Student: The target is a DUF1798 family protein: MNGLESTVQQLSLEMKEQVDTLYDRFFSQEGKPEVNDRTFFTYMKEETNPIFDLNNRWAGAVEEFLAAYPGGPVYPPQIKNTKENMELVILHSYYIDVPKKRYMELYQSIHYVVNQVLDKYVEVQGSNQ

The starting design is a 63-residue minibinder: SPDEELMEELRDMEENPEDVTEEDIAEFARSLRYSDLSSKTQKDAFLSFFDLLDELDEIRAKQ

The predicted pose of the binder on its target:
Amino acid sequence: MNGLESTVQQLSLEMKEQVDTLYDRFFSQEGKPEVNDRTFFTYMKEETNPIFDLNNRWAGAVEEFLAAYPGGPVYPPQIKNTKENMELVILHSYYIDVPKKRYMELYQSIHYVVNQVLDKYVEVQGSNQ
Amino acid sequence: SPDEELMEELRDMEENPEDVTEEDIAEFARSLRYSDLSSKTQKDAFLSFFDLLDELDEIRAKQ
């Protein structure tokens, strides 16, 4: 069993779960804090650090995976863009205002690319049979 | 531009963290939340703001 391939699958599934959790937070009725609440920034940093860490690990693992199995249909520039979109979705889910339409574009783009990575993983596994 | 103004405010606070007041922090946080900033500026400014808040906490803890 290739440890890199298993890591790509696991982290990709975790990315989908986390972006859905962030989506639920963004569309919940919970209010955002007052801008002068230092306690909220401590809370936000503690809550989002593991999500930023997951995003970094996902992007690194997928870039390594795509270098090992080149030829598309998903390519490294899409991974870099998805990493940036996830960073924005984290910030928009916790603090920074954004129109709902823009949030949905980021959310849908993340799922699209992560699903392409998972499809490539399945293709690579099928070729190893 | 709003991006340039916000980054200049952040830089001023980073250069003189011992002079940063709670009002300065609140004003900057308001600019981050409500300004029409580019995506790159939103990300860069907010991550640097986290680092600034940590630095301020360390400075004040040594009082």

Where does it sit?

Tutor: Its second and third helices cover the target's Phe41, Met44, Leu91, Tyr95 and Ile96, a hydrophobic patch bordered by charged Arg38, Lys45 and Glu87. All structures and outcomes here are computed, with no experiments behind them.

Student: Does mutating the binder's Asp57 to Gln improve binding?

Tutor: No, a regression is predicted. Asp57, in helix 3, forms a salt bridge with target Arg38, while neutral Gln only grazes it.

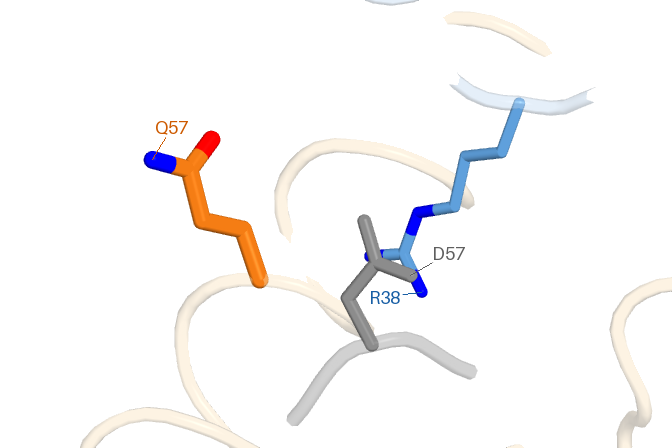
Asp57 to Gln, with the old side chain gray, the new one orange and target Arg38 blue. In every panel, a dashed line is a polar contact in that particular model; only those that persist from model to model count as bonds in the text.

Student: How does binding shift with Ser39 to Asp, Lys43 to Val and Leu47 to Lys?

Tutor: Sharply upward in the prediction, making this the best design so far. Along helix 3, Asp39 keeps target Leu88 and adds a salt bridge to target Arg102. Val43 rests against target Glu87 and Leu88, while Lys47 takes over position 43's bridge to that glutamate. The charges seem better matched, though no single mutation can be credited.

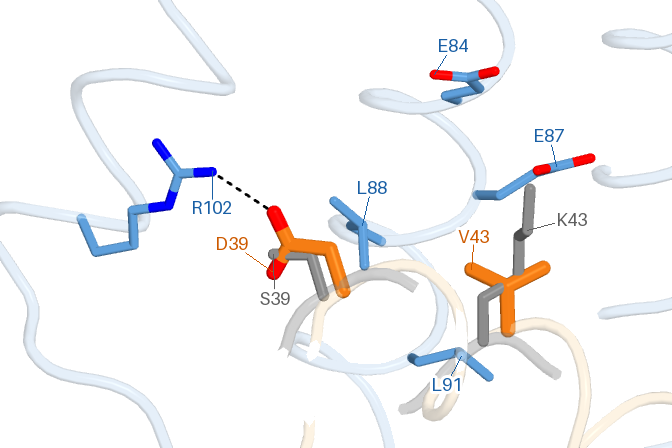
Lys43 to Val and Ser39 to Asp near target Glu87, Leu88 and Arg102.

Student: Building on that, what should Arg30 to Ser with Phe50 to Asp do?

Tutor: They are expected to diminish binding. Position 30 hardly reaches the target either way. Phe50 lies against target Met44 and Lys45, whereas Asp keeps only the lysine, so lost hydrophobic packing may be responsible.

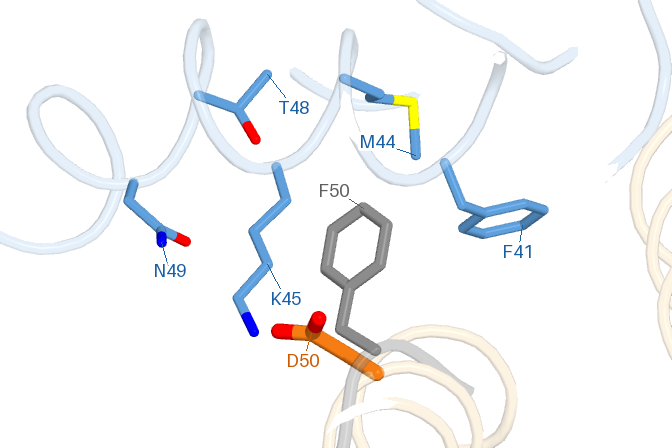
Phe50 to Asp beside target Met44 and Lys45.

Student: Is Phe46 to Asp with Asp54 to Glu an improvement?

Tutor: No, a large predicted regression, and the mutant cannot be placed reliably on the target. Phe46 normally nestles among target Met44, Leu91, Tyr95 and Ile96. Burying a charge there probably costs more than lengthening the acid paired with target Lys45.

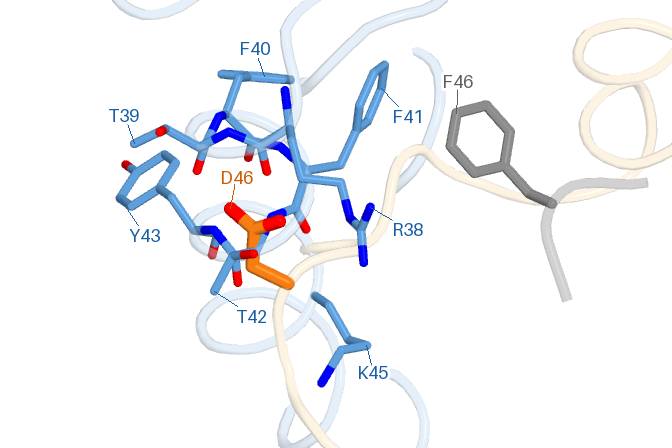
Phe46 to Asp, laid onto the earlier design's pose, with target Arg38, Phe41 and Lys45.

Student: Which way does binding move with Ala29 to Ile and Phe46 to Met?

Tutor: Downward, as modelled. Ile29, in helix 2, adds packing against target Asn36, Asp37 and Tyr95, but Met46 gives up target Tyr95 and Ile96 while gaining Phe41. The binder's Arg33 also loses polar links to target Tyr95 and Asp97.

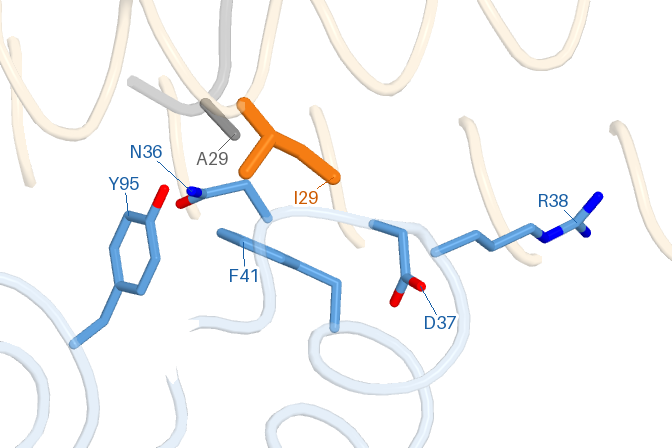
Ala29 to Ile among target Asn36, Asp37, Phe41 and Tyr95.

Student: What is the expected effect of Ala26 to Asn with Ala29 to Gly?

Tutor: They are expected to enhance binding, and both carry forward. Ala26 only brushes the target, whereas Asn meets target Asp37 and hydrogen-bonds to the backbone of target Arg38. Gly29 loses target Phe41 but keeps its backbone hydrogen bond to target Tyr95, perhaps letting the helix settle closer.

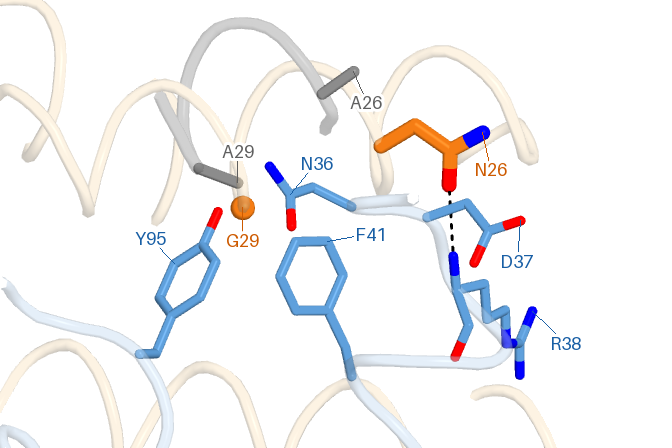
Ala26 to Asn and Ala29 to Gly near target Asp37, Arg38 and Tyr95.

Student: Do Ile25 to Trp, Asp54 to Glu and Arg60 to Trp improve binding?

Tutor: No, the predicted regression is large. Position 25 moves from target Arg38 to Phe41, Trp60 replaces a repulsive charge beside that arginine, and Glu54 still pairs with target Lys45. The binder's Arg33 and Asp57 lose salt bridges, so the bulky rings may disturb the fit.

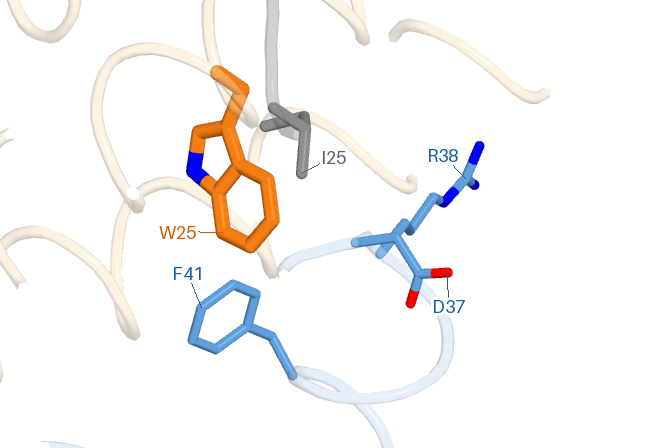
Ile25 to Trp beside target Asp37, Arg38 and Phe41.

Student: Does binding shift with Phe49 to Trp?

Tutor: It is predicted to shift downward. Either ring contacts target Phe41, but the binder's Leu56 loses target Arg38, and its Arg33 and Asp57 lose salt bridges. The larger ring may nudge the helices out of place.

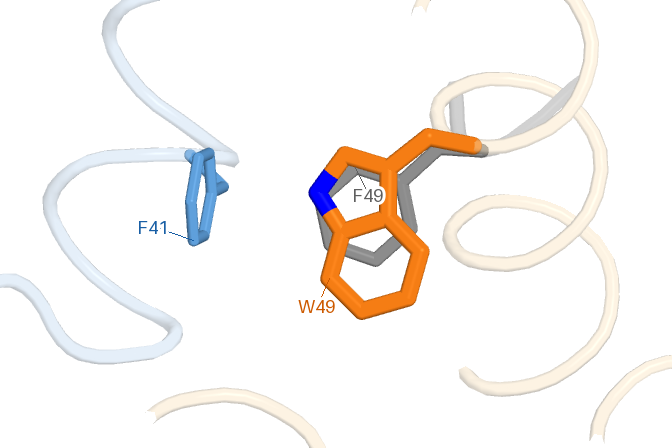
Phe49 to Trp against target Phe41.

Student: What should I expect from Phe49 to Glu?

Tutor: Expect greatly diminished binding. Glu still reaches target Phe41, but a carboxylate is probably a poor partner for that nonpolar ring. The binder's Phe46 also loses target Ile96.

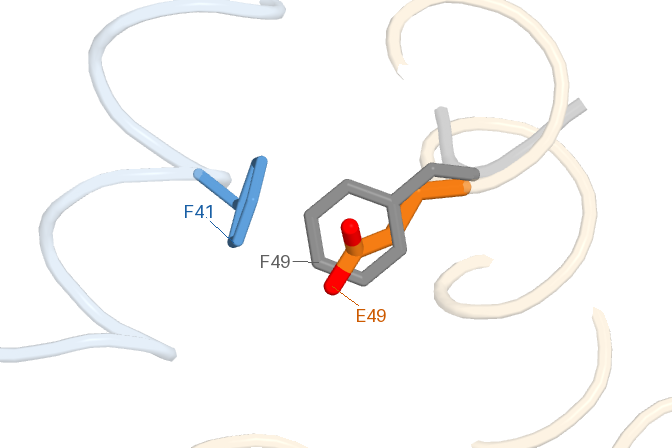
Phe49 to Glu against target Phe41.

Student: Is Asn26 to Lys an improvement?

Tutor: Yes, a predicted improvement, and now the best design so far. Lys keeps target Asp37 and trades the hydrogen bond to target Arg38 for packing and a backbone hydrogen bond with target Asn36. Its positive charge may also suit this acidic loop.

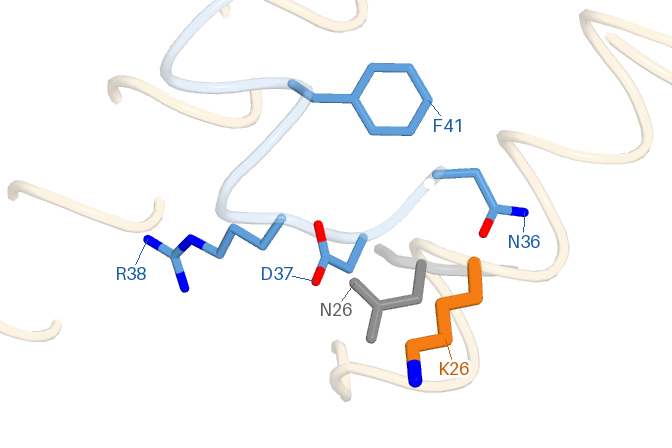
Asn26 to Lys near target Asn36, Asp37 and Arg38.

Student: How does binding shift with Asp39 to Leu?

Tutor: Steeply downward, by prediction. Both residues touch target Leu88, and the earlier bridge to target Arg102 is already absent from the best design so far, so the contacts don't explain it.

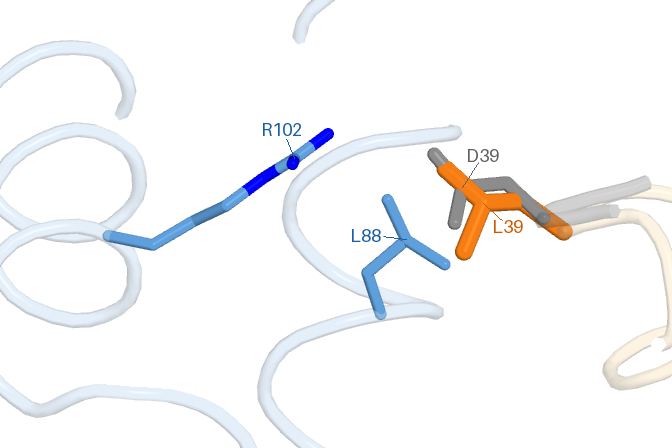
Asp39 to Leu beside target Leu88 and Arg102.

Student: What effect should Glu22 to Asp with Phe49 to Tyr have?

Tutor: They are expected to weaken binding greatly. The shorter Asp22 loses target Arg38, and Tyr49 stays against target Phe41, bringing a hydroxyl to a nonpolar contact. The binder's Asp57 also loses target Lys45. Either mutation could be responsible.

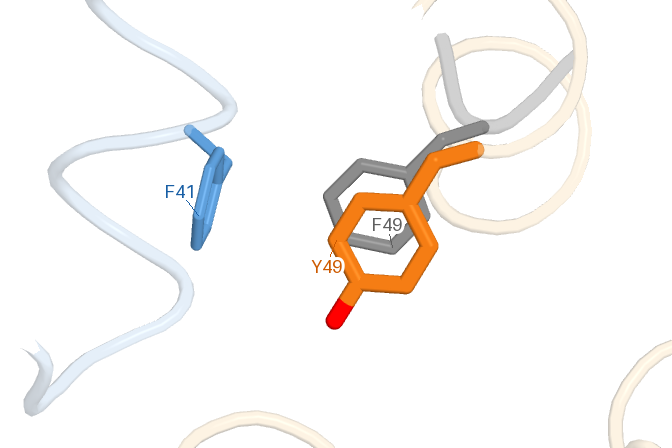
Phe49 to Tyr against target Phe41.

Student: Does Leu53 to Glu improve binding?

Tutor: No, it is a predicted regression. Glu keeps leucine's contact with target Phe41 and adds salt bridges to target Arg38 and Lys45, plus hydrogen bonds to target Thr42. Stripping water from a partly buried charge may cost more than those bonds repay.

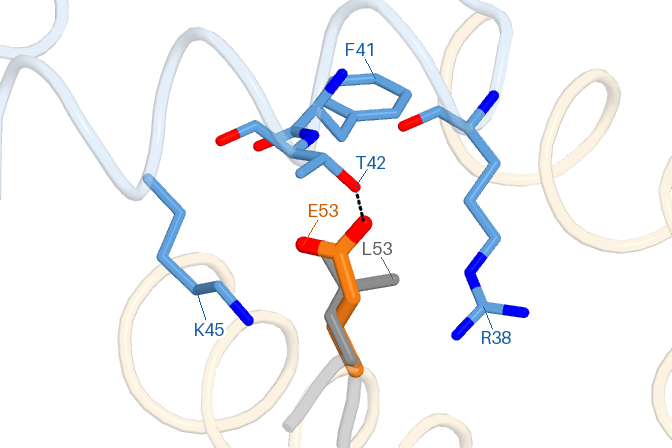
Leu53 to Glu among target Arg38, Phe41, Thr42 and Lys45.

Student: Where does binding go with Phe46 to Ala and Leu56 to Tyr?

Tutor: Far downward in the model. Of the hydrophobic patch that Phe46 spans, Ala reaches only target Leu91, probably leaving a cavity. Tyr56 contacts target Arg38, as leucine does.

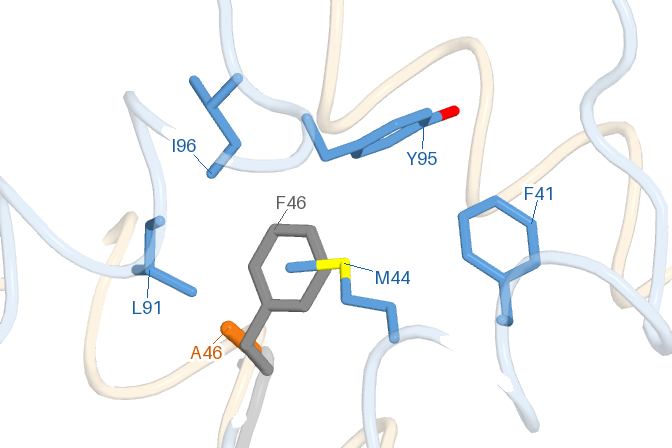
Phe46 to Ala among target Phe41, Met44, Leu91, Tyr95 and Ile96.

Student: What is expected of Lys26 to Ser with Arg60 to Glu?

Tutor: Essentially no effect is expected, so neither is kept. Ser26 hydrogen-bonds to the backbone of target Asn36 but loses lysine's packing, while Glu60 turns repulsion from target Arg38 into a salt bridge. The changes may cancel.

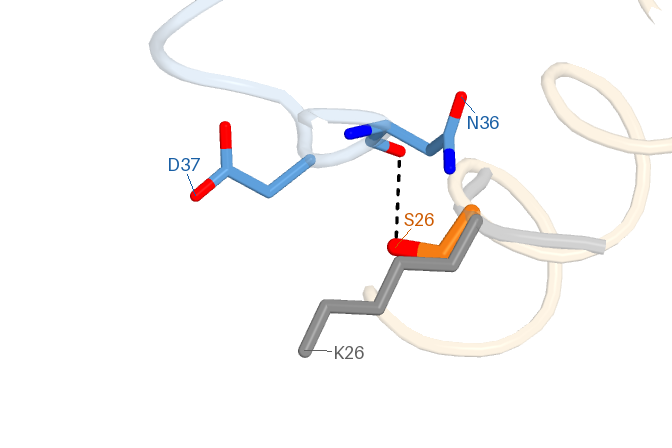
Lys26 to Ser beside target Asn36 and Asp37.

Student: Is the mutant with Lys26 to Asn, Lys47 to Arg and Asp57 to Glu an improvement?

Tutor: No, a regression is predicted. Asn26 undoes an earlier gain and loses target Asn36. Arg47 preserves the bridge to target Glu87, but Glu57 loses those to target Arg38 and Lys45, suggesting that length matters alongside charge.

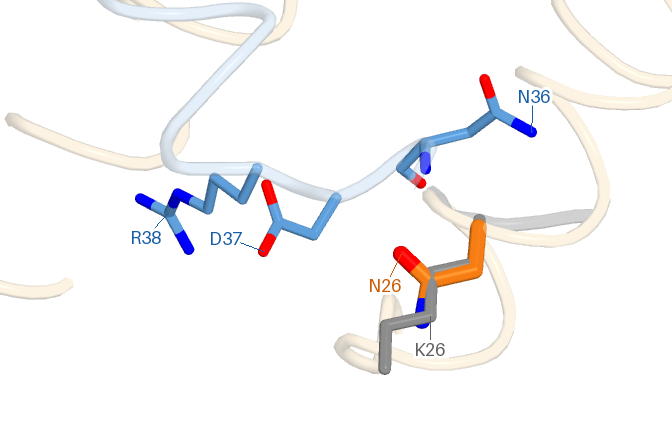
Lys26 to Asn near target Asn36, Asp37 and Arg38.

Student: How does binding shift, if at all, with Arg33 to Ile?

Tutor: The computed shift is downward. Arg33, in helix 2, hydrogen-bonds to the backbone of target Pro33 and Tyr95. Ile lies against target Phe41 and Tyr95, but its side chain cannot make those bonds.

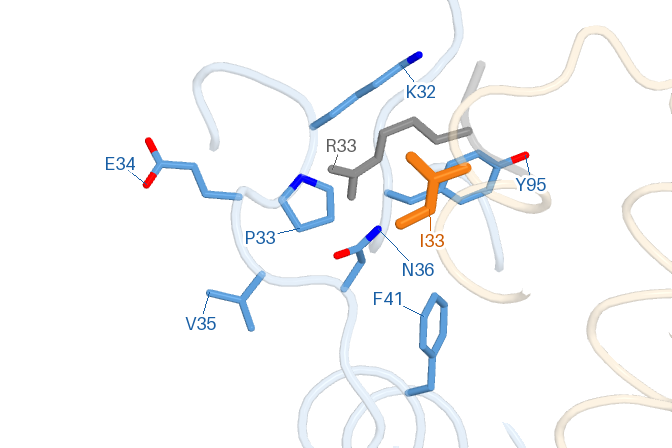
Arg33 to Ile near target Pro33, Phe41 and Tyr95.

Student: What should Asp39 to Met do?

Tutor: It is expected to diminish binding greatly. Contact with target Leu88 persists, so the cause is unclear. Since Leu fares similarly, an acid may be preferred near target Arg102 even without a steady bridge.

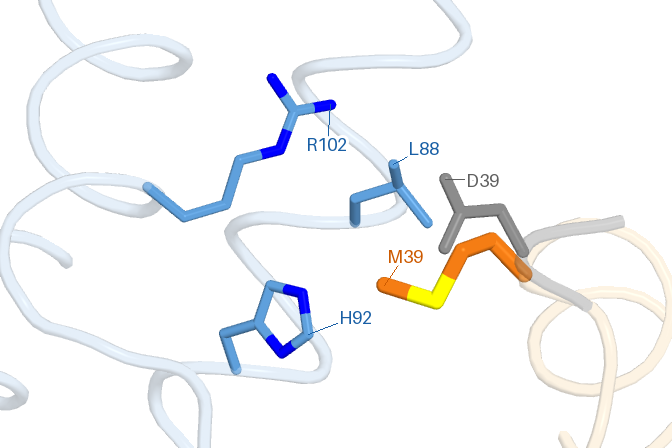
Asp39 to Met beside target Leu88, His92 and Arg102.

Student: Which design comes out best overall?

Tutor: The one combining Ala26 to Lys, Ala29 to Gly, Ser39 to Asp, Lys43 to Val and Leu47 to Lys, predicted to bind far better than the start: SPDEELMEELRDMEENPEDVTEEDIKEFGRSLRYSDLSDKTQVDAFKSFFDLLDELDEIRAKQ

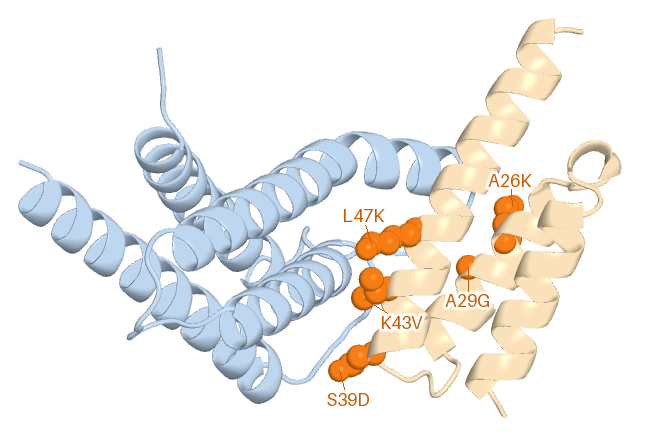
The final complex, with the target pale blue, the binder pale orange and side chains that differ from the start as orange spheres.

Student: So what does this target want from a binder?

Tutor: The predictions favor a hydrophobic center, with the binder's Phe46 spanning the patch, Phe49 and Leu53 against target Phe41, and the binder's Phe50 against target Met44. Positions 46 and 50 change only alongside others, so their roles are less certain.

Around that center, they favor Asp39 near target Arg102, Val43 against target Leu88, Lys47 paired with target Glu87, and short Asp57 bridging target Arg38 and Lys45. In helix 2, Lys26, Gly29 and Arg33 supply hydrogen bonds to the target's loops.

They disfavor acids in the center, larger rings at position 49, and hydrophobic replacements at 33 or 39, even where a mutant keeps its contacts or gains new ones.